# Reading an interface: a minibinder against a DUF424 domain protein

Our target is a DUF424 domain-containing protein from Candidatus Woesearchaeota, and our binder is a minibinder of 89 residues.

Every verdict on binding below comes from a computed interface score; the structures are modelled too, and nothing here is measured.

Target sequence: MSFVVTRKDLPEGSILVITDKEVLGKVFVEGKKQLDLSKPFYHGEEKTIEKIKEEIKSTYILHLSGENSVSLGVELGLVDNNRIIWIQNVPHAEVVLEKWS

Starting design: MLERLKKLLEKAKSSSRDERIDILDEIADIFDEHELTDKQKKFVEIMIDAGMLYRDEDGYLKPKEYSVEVYYAIENLVAYIRLLIAIVQ

Predicted complex (target, then binder):
């Protein structure tokens, strides 16, 4: 299981983007919903779960795409299952974390 | 620009879905009206890449409608405006 991670560092806080490697670069469409994972926004480096957990501690906004990435967010208590959006069986969630670094 | 953004932050805290789309449109207008710093341009690209905004045929920024990205932008708008204010200061 591989996670591709990128970080957008800002003065007030960070945006952390975590995407399953197997869905990166793909576009998913279902009705009026689109999830475009080909955008540069999602490009990054592979990181371990341990590194991800460390980076989450200083994260203000979290983007999760793919079954493994979203499941990680659920397991960590950061993502509510009823706020997950599914497109062609690919889950996506975006959450605000109350911590400020 | 800062004073307009602070007013939009307060408006966003108690806004409905339709009001939040209008707030995104005003944020887009603010970006189009000003000469932006490199950091501010980078944040505009983040918002476009996140699916909150797009550039129309004439190059003007507009809020996206009916996409998964705009859905979360509507839910998380206060957080995004707070980041923008920090960038502008």
């Amino acid at each position: 299981m591989s996670f591709v991670v990128t970080r957008k560092d800002l003065p007030e806080g960070s945006i952390l983007v975590i995407t399953d490697k197997e869905v990166l670069g793909k576009v998913f469409v279902e009705g009026k919903k689109q999830l475009d994972l080909s955008k540069p926004f999602y490009h990054g480096e592979e990181k371990t779960i341990e590194k991800i957990k460390e980076e989450i501690k200083s994260t203000y906004i979290l983007h999760l795409s793919g079954e493994n990435s979203v499941s990680l967010g659920v397991e960590l208590g950061l993502v509510d299952n009823n706020r997950i959006i599914w497109i062609q069986n690919v889950p996506h969630a975006e959450v605000v974390l109350e911590k400020w670094s | 620009m800062l004073e307009r953004l602070k007013k939009l932050l307060e408006k966003a805290k108690s806004s409905s879905r339709d009001e939040r789309i209008d707030i995104l449109d005003e944020i887009a207008d603010i970006f189009d009206e000003h000469e932006l710093t490199d950091k501010q341009k980078k944040f505009v690209e983040i918002m476009i890449d996140a699916g909150m905004l797009y550039r129309d045929e004439d190059g003007y920024l507009k809020p996206k409608e009916y996409s998964v990205e705009v859905y979360y932008a509507i839910e998380n708008l206060v957080a995004y405006i707070r980041l923008l204010i920090a960038i502008v200061q």

How does the starting design sit? It uses helix 3, helix 4 and the loop between them. On helix 3, binder Phe43 and Ile46 rest against target Leu10 and Lys8, while binder Asp49 and Ala50 lie on target Phe41. In the loop, binder Val68, Tyr71 and Tyr72 cover target Ile85 and its neighbors, and binder Glu69 forms a salt bridge with target Lys39. On helix 4, binder Glu75 pairs with target Arg83, Ala79 and Tyr80 cover target Ile61, and Leu83 fills a pocket lined by target Leu10, Glu12, Ile15 and Tyr60.

Each round below tests mutations on the best design so far, which we call the baseline.

## Round 1: L53I/Y66F

What happens when we reshape one residue that faces away from the target and strip a hydroxyl from another? Binder Leu53, in a strand, has no steady target contact. Binder Tyr66, in the loop, only grazes target Lys32.

The double mutant is superior by the score and becomes the baseline. Ile53 still touches nothing, while Phe66 now lies against target Lys32. An aromatic ring can pack on the carbon chain of a lysine, which may help, but the two mutations arrive together and neither can claim the credit.

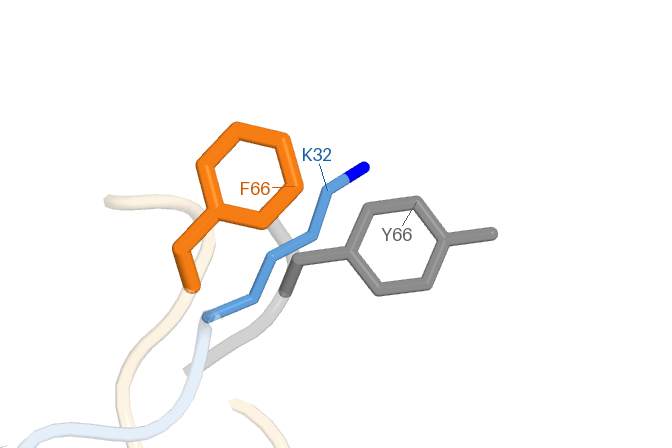
Close-up of Y66F, with the old side chain in gray, the new one in orange and the target's Lys32 in blue. Only one of the repeated predictions is pictured each time, with dashes for its possible hydrogen bonds; some don't hold up in repeat predictions, and the text doesn't count them.

## Round 2: K64N/N76V

Should a lysine sit close to a lysine? Binder Lys64, in the loop, lies near target Lys39, so two positive charges face each other. The second mutation is on helix 4, where binder Asn76 rests on target Val96.

The pair comes out ahead in the prediction, and both mutations are carried forward. Asn64 makes only slight contact with target Gln34, and Val76 packs against target Glu94. Removing the clash of like charges is a plausible reason, though N76V may contribute as much or more.

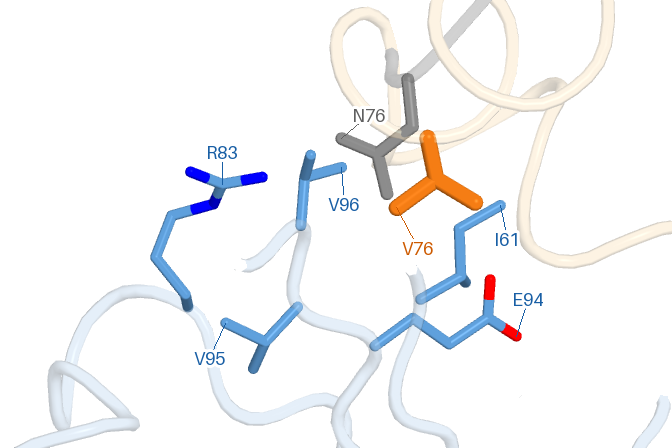
Close-up of N76V, with the target's Ile61, Arg83, Glu94, Val95 and Val96.

## Round 3: A50F/F66Q/V68G/E69Q

Can the loop trade grease and charge for small or neutral side chains while helix 3 gains a ring? In the baseline, binder Ala50 sits on target Phe41, Phe66 on target Lys32, and Val68 on target Ile85 and His92. Binder Glu69 now lies near target Glu94, negative beside negative.

The quadruple mutant is inferior by the score, so the baseline stands. Phe50 does gain target His63 alongside Phe41. But Gln66, Gly68 and Gln69 have only glancing contacts. Glycine has no side chain to cover target Ile85, which probably costs something, though four mutations share the result.

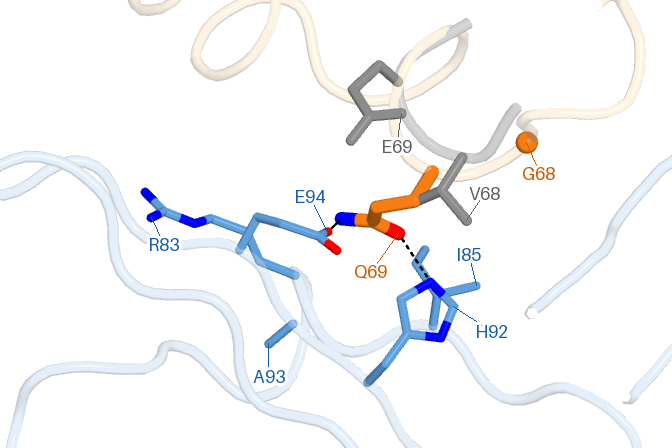
Close-up of E69Q and V68G, the old binder laid onto the new pose, with the target's Arg83, Ile85, His92, Ala93 and Glu94.

## Round 4: D49N/E75R/V76A/Y80E

What if we rewrite the charges along helices 3 and 4? Binder Asp49 rests on target Phe41, Glu75 holds its salt bridge with target Arg83, and Val76 packs on target Glu94. Binder Tyr80 covers target Ile15, Ile61 and His63, and also hydrogen-bonds to His63.

This variant is a far poorer predicted binder, and the baseline is kept. The model no longer places it on the target with any confidence, so there are no new contacts to read. One likely problem is that E75R would set a positive charge against target Arg83.

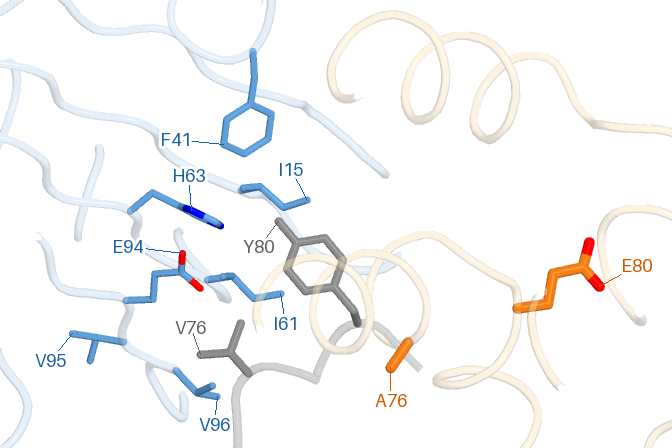
Close-up of Y80E and V76A, the variant laid onto the earlier design's pose, with the target's Ile15, Phe41, Ile61, His63, Glu94, Val95 and Val96.

## Round 5: A50Y/E75L

Would a large, hydrogen-bonding ring on helix 3 pay for losing a charge on helix 4? Binder Ala50 touches target Phe41, and binder Glu75 is paired with target Arg83.

The prediction puts this variant behind the baseline, which stays. Yet Tyr50 looks busy: it packs on target Phe41 and His63 and hydrogen-bonds to His63 and Glu94. Leu75 still lies on target Arg83 and adds Val96, but leucine is uncharged and cannot keep the salt bridge. That loss may outweigh the gains, and the lesson is that more contacts need not mean a better score.

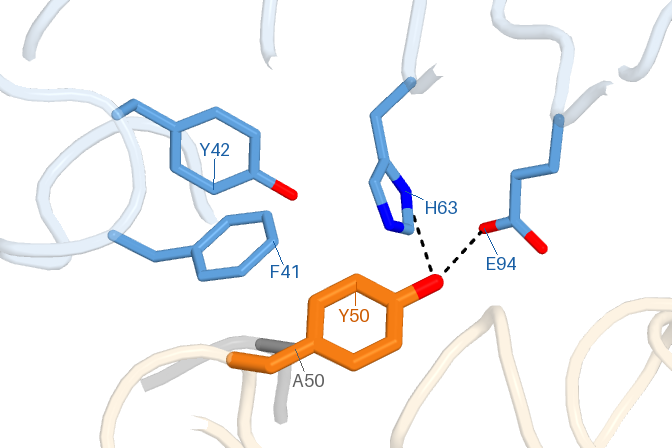
Close-up of A50Y, with the target's Phe41, Tyr42, His63 and Glu94.

## Round 6: S67N/E69F/Y72S/A86R

Now four positions change at once: does the interface prefer these new characters? Binder Ser67 touches nothing steadily. Glu69 still sits near target Glu94, Tyr72 packs on target Lys33 and Ile85, and Ala86, on helix 4, lies against target Glu12.

The variant is superior by the score, and all four mutations enter the baseline. Asn67 brushes target Gln34 and Phe69 brushes Glu94. Ser72 hydrogen-bonds to target Glu94, and Arg86 hydrogen-bonds to the backbone of target Glu12 while packing on it. Both charge changes suit acidic neighbors: a negative charge leaves Glu94's side and a positive one arrives beside Glu12. That is an inference, and the credit remains shared.

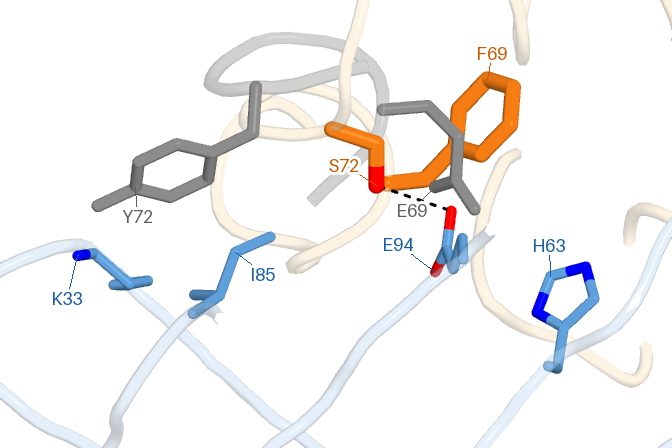
Close-up of Y72S and E69F, with the target's Lys33, His63, Ile85 and Glu94.

## Round 7: E75W/I87L

Could a broad aromatic ring replace the glutamate on helix 4? Binder Glu75 pairs with target Arg83 and also packs on Val96. Near the end of the same helix, binder Ile87 rests on target Glu12.

The double mutant comes out behind, and the baseline holds. Trp75 merely skims target Val96, and Leu87 moves onto target Pro11. Binder Lys39 also loses its salt bridge with target Glu12. As with leucine at position 75, tryptophan carries no charge to offer target Arg83, a likely part of the cost.

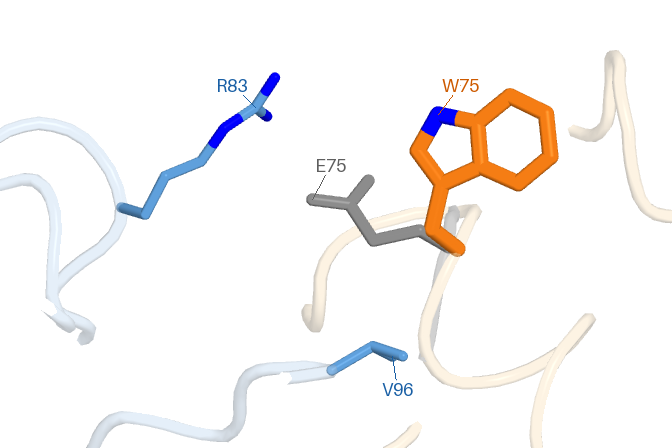
Close-up of E75W, with the target's Arg83 and Val96.

## Round 8: K39R/L83K

Arginine for lysine keeps the charge; lysine for leucine introduces one. Does the interface accept both? Binder Lys39 packs on target Glu12 and forms a salt bridge with it. Binder Leu83 lies among target Glu12, Gly13, Ile15 and Tyr60.

By the score the variant is far inferior, and the baseline is unchanged. Arg39 ends up on target Pro11, without the salt bridge. Lys83 hydrogen-bonds to the backbone of target Glu12 but no longer reaches Ile15. A charged side chain is probably a poor fit for a partly greasy pocket, though K39R may share the blame.

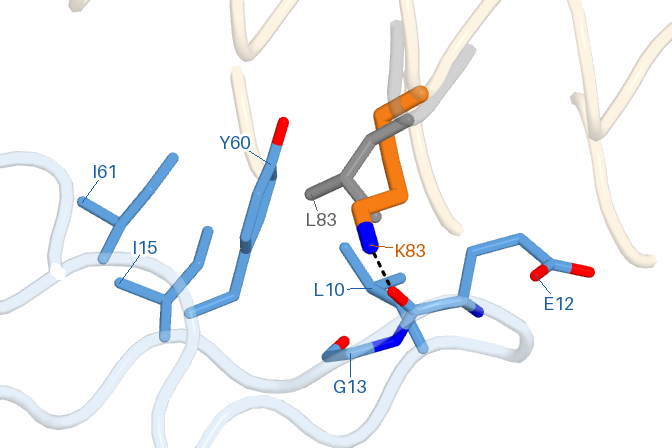
Close-up of L83K, with the target's Leu10, Glu12, Gly13, Ile15, Tyr60 and Ile61.

## Round 9: V68I/I87F

How much does a little extra bulk matter? Binder Val68 packs on target Leu35, Ile85, Ile87 and His92, and its backbone hydrogen-bonds with that of target Gln34. Binder Ile87 sits on target Glu12.

The larger pair is a far poorer predicted binder, so the baseline remains. Ile68 keeps the backbone bond and most of its packing, trading target Ile87 for Lys33. Phe87 shifts to target Leu10 and Pro11, and binder Lys39 again loses its salt bridge. These contacts do not fully explain so large a drop; the added size may simply fit badly.

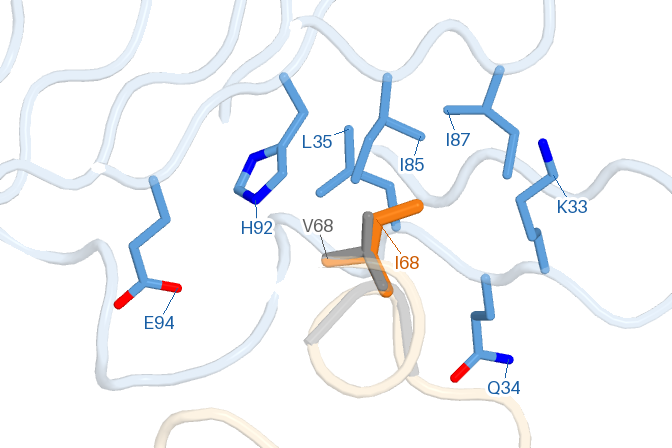
Close-up of V68I, with the target's Lys33, Gln34, Leu35, Ile85, Ile87, His92 and Glu94.

## Round 10: K42Y/V76L

Do two bigger side chains hold the surface more firmly? Binder Lys42, on helix 3, packs on target Leu10, and binder Val76 packs on target Glu94.

The variant is inferior by the score, and the baseline carries on. Tyr42 stays on target Leu10, and Leu76 keeps Glu94 while adding His63. Ser72, however, no longer packs on Glu94. On paper the contacts look about as good as before, so they do not account for the result.

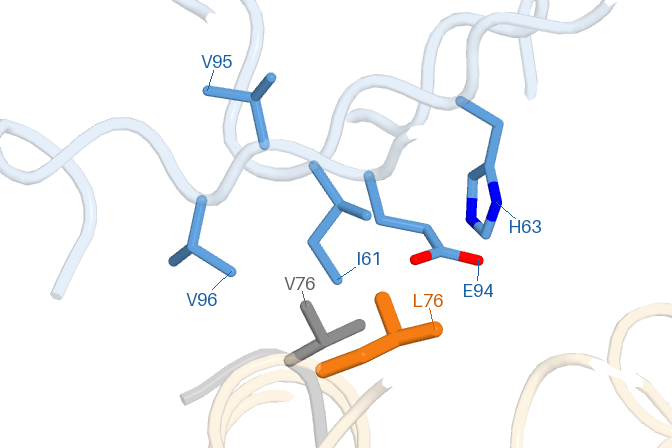
Close-up of V76L, with the target's Ile61, His63, Glu94, Val95 and Val96.

## Round 11: A50M/V68Q/R82I/R86F

What if polar and greasy residues swap roles at several sites? Binder Ala50 lies on target Phe41, Val68 covers its greasy patch, and Arg82 just meets target Tyr60. Binder Arg86 packs on target Glu12 and hydrogen-bonds to its backbone.

This one falls far behind in the prediction; the baseline stays put. Met50 still touches Phe41 and Ile82 still grazes Tyr60. Gln68 gains a hydrogen bond to target Tyr42 but gives up Ile85 and Ile87, and Phe86 packs on Glu12 without the hydrogen bond. A polar amide is likely a weak match for those two isoleucines, but no single mutation is isolated.

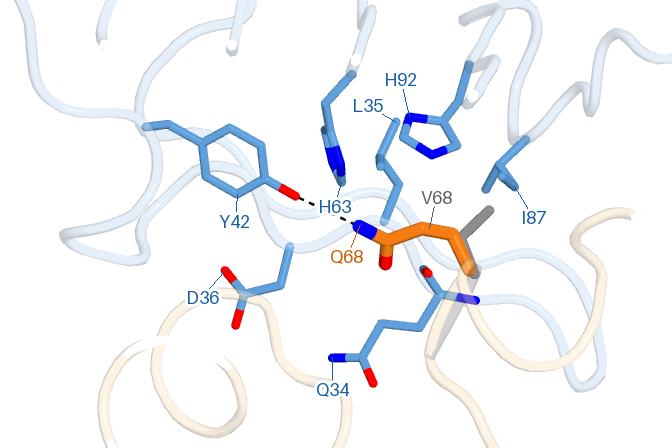
Close-up of V68Q, with the target's Gln34, Leu35, Asp36, Tyr42, His63, Ile87 and His92.

## Round 12: K39R/F66L/A79L/R86Q

Can four fairly conservative changes pass together? Binder Lys39 is salt-bridged to target Glu12, Phe66 packs on target Lys32, and Arg86 bonds to the backbone of Glu12. Binder Ala79 is tucked against target Tyr60, Ile61 and Val96.

They do not: the variant is far inferior by the score, and the baseline survives. Leu66 and Leu79 keep their predecessors' partners. Arg39 moves to target Pro11, and Gln86 packs on Glu12 without the hydrogen bond. Losing two polar links to Glu12 could explain part of this, while extra bulk at 79 remains another suspect.

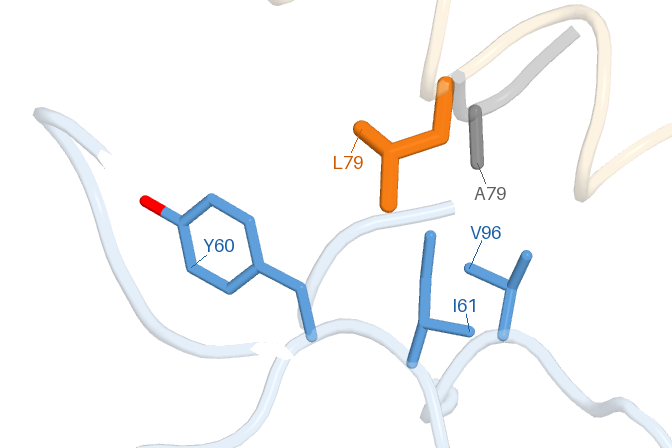
Close-up of A79L, with the target's Tyr60, Ile61 and Val96.

## Round 13: I53F/F66Y/F69S/R86G

Is the arginine at the end of helix 4 needed, or can glycine stand in? Binder Arg86 is bonded to the backbone of target Glu12. Elsewhere, Ile53 touches nothing, Phe66 packs on target Lys32, and Phe69 grazes target Glu94.

The variant is a poorer predicted binder than the baseline, which is retained. Phe53 stays out of contact, Tyr66 keeps every link of Phe66, and Ser69 gains a hydrogen bond to target Glu94. Gly86 has only faint contact with Pro11 and Glu12. With no side chain, it cannot hold Glu12 as arginine does, a likely but unproven cause.

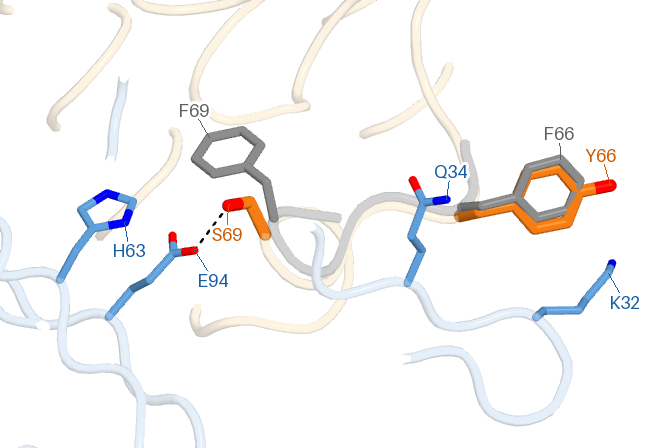
Close-up of F66Y and F69S, with the target's Lys32, Gln34, His63 and Glu94.

## Round 14: K42R/I46D/Y80W/L83F

Are larger rings welcome in the helix 4 core while helix 3 takes on a charge? Binder Lys42 rests on target Leu10, and Ile46 on target Lys8 and Phe41. Tyr80 packs on target Ile15, Ile61 and His63, with a hydrogen bond to His63, and Leu83 fills its pocket.

The answer from the score is far inferior, and the baseline persists. Arg42 loses steady contact, Asp46 only skirts Leu10 and Phe41, and Trp80 keeps just Ile15. Phe83 actually gains target Leu10 and Ile61. A charged aspartate suits greasy Phe41 poorly, which is one probable cost among several.

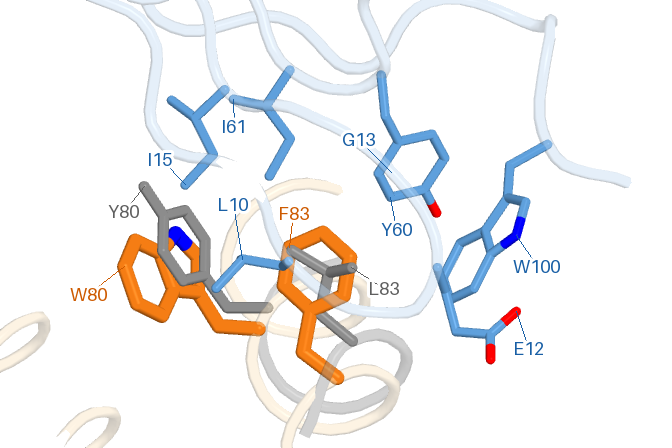
Close-up of L83F and Y80W, with the target's Leu10, Glu12, Gly13, Ile15, Tyr60, Ile61 and Trp100.

## Round 15: Y80F/L83M

How much can hang on one hydroxyl and a change of greasy shape? Binder Tyr80 packs on target Ile15, Ile61 and His63 and hydrogen-bonds to His63. Binder Leu83 touches target Glu12, Gly13, Ile15 and Tyr60.

A great deal, it seems: this pair is far behind in the prediction, and the baseline stays. Phe80 keeps both isoleucines but loses His63 altogether. Met83 reaches Leu10, yet drops Gly13 and Ile15. Phenylalanine has no hydroxyl with which to hydrogen-bond, a likely factor, although L83M clouds the reading.

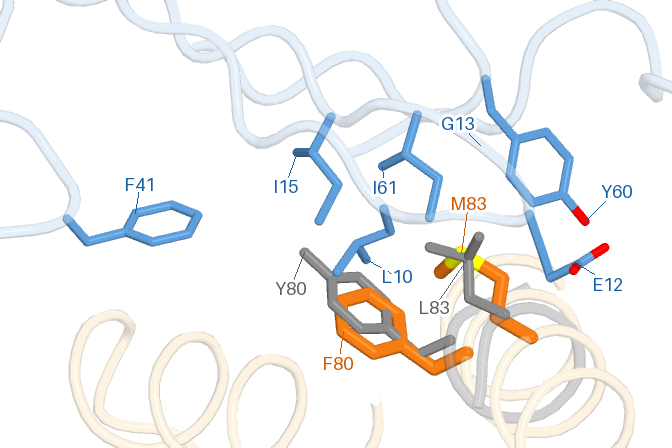
Close-up of L83M and Y80F, with the target's Leu10, Glu12, Gly13, Ile15, Phe41, Tyr60 and Ile61.

## Round 16: F69L/S72A/E75L/V76A

Will the loop and the start of helix 4 work with plain greasy side chains? Binder Phe69 skims target Glu94, Ser72 hydrogen-bonds to it, and Val76 packs on it. Binder Glu75 holds target Arg83.

The variant is a far poorer predicted binder, leaving the baseline in place. Leu69 and Ala76 both pack on Glu94, but Ala72 barely meets Ile85, and Leu75 keeps only Val96. Neither alanine nor leucine can replace the polar bonds of Ser72 and Glu75, which probably matters here.

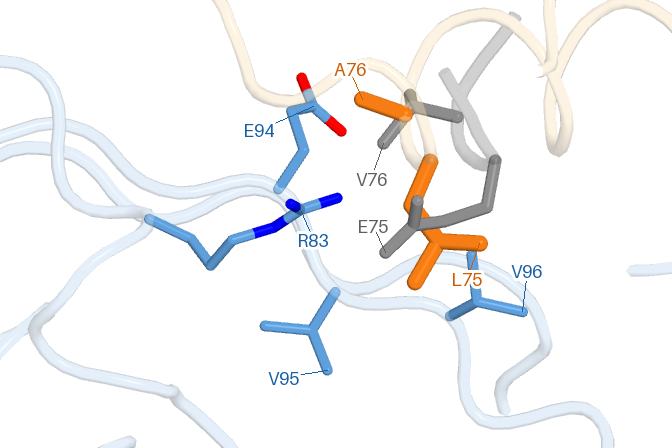
Close-up of E75L and V76A, with the target's Arg83, Glu94, Val95 and Val96.

## Round 17: I21L/F66Y

Does position 66 care whether its ring carries a hydroxyl? Binder Phe66 packs on target Lys32, and its backbone hydrogen-bonds with that of Gln34. The companion, binder Ile21 on helix 2, has no steady target contact.

The score barely distinguishes this variant from the baseline, so the baseline is kept. Leu21 still touches nothing, and Tyr66 preserves both of the old contacts. The ring is present either way, which fits an even result.

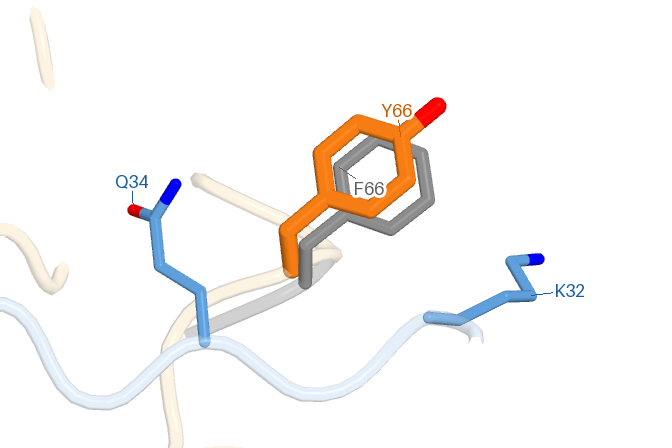
Close-up of F66Y, with the target's Lys32 and Gln34.

## Round 18: V68I/Y71V/A73V/E75Q

Can three loop residues and the helix 4 glutamate be swapped for near relatives? Binder Val68 covers target Leu35, Ile85, Ile87 and His92. Tyr71 packs on target Lys33, Ala73 on target Arg83, and Glu75 pairs with that same arginine.

Far inferior by the score, the variant is set aside and the baseline remains. Ile68 loses His92, Val71 stays on Lys33, and Val73 slips to a slight touch on Ile85. Gln75 packs on Arg83 but, being neutral, cannot form the salt bridge. That is a reasonable suspect, not a proven one.

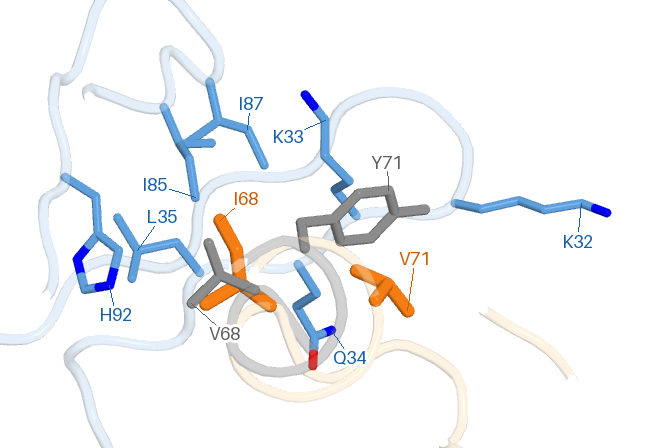
Close-up of V68I and Y71V, with the target's Lys32, Lys33, Gln34, Leu35, Ile85, Ile87 and His92.

## Round 19: V76I/Y80L

If position 80 stays greasy but loses its ring, is that enough? Binder Tyr80 covers target Ile15, Ile61 and His63 and hydrogen-bonds to His63. Binder Val76 packs on target Glu94.

It is not: the pair comes out far behind, and the baseline stands. Ile76 keeps Glu94 and adds Val95, but Leu80 holds only Ile61. Leucine has neither ring nor hydroxyl, so it probably cannot replace tyrosine, though V76I is a confounder.

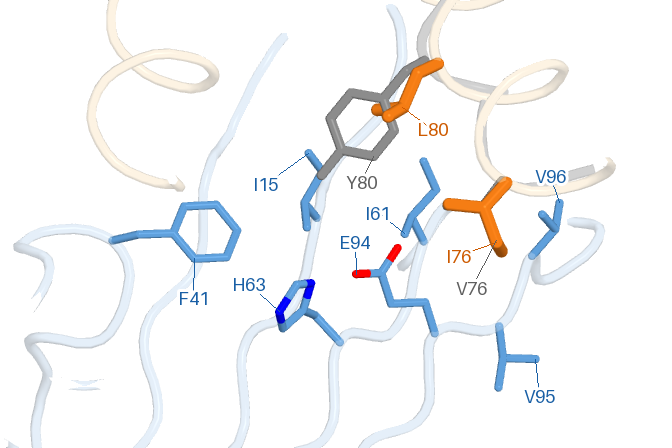
Close-up of Y80L and V76I, with the target's Ile15, Phe41, Ile61, His63, Glu94, Val95 and Val96.

## Where the design ends

The best design overall is the one formed in Round 6. It differs from the start by L53I/K64N/Y66F/S67N/E69F/Y72S/N76V/A86R, and it is far superior to the start by the score.

Final design: MLERLKKLLEKAKSSSRDERIDILDEIADIFDEHELTDKQKKFVEIMIDAGMIYRDEDGYLKPNEFNVFVYSAIEVLVAYIRLLIRIVQ

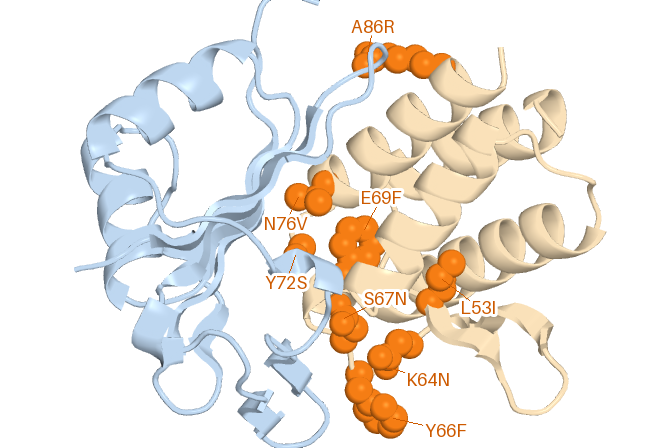
The whole final complex, target in pale blue and binder in pale orange, with the side chains that differ from the start as orange spheres.

## What this target wants from a binder

Which positions carry the interface? On helix 4, the predictions favor tyrosine at 80, over target Ile15, Ile61 and His63, and leucine at 83, in the pocket by Glu12, Ile15 and Tyr60. Every replacement tried at either site falls far behind, though always in company. They also favor glutamate at 75 to pair with target Arg83: arginine, leucine, tryptophan and glutamine all belong to losing variants.

Near target Glu12, the predictions favor positive charge, from binder Lys39 and Arg86. Arginine does not stand in well for Lys39 in the combinations tried. Near target Glu94, they favor avoiding a negative charge, and a small polar serine at 72 looks suitable.

In the loop, valine at 68 suits the greasy patch of target Leu35, Ile85 and Ile87; glycine, glutamine and isoleucine all appear in losing sets. An aromatic ring at 66 suits target Lys32, with or without the hydroxyl. At 50, alanine fits against target Phe41, and the larger residues tried do not help.

What should be avoided? Like charges face to face, charge in greasy pockets, and bulk added merely to collect contacts. Since no variant changes a contacting residue entirely alone, treat these as leanings of the predictions, to be tested one mutation at a time.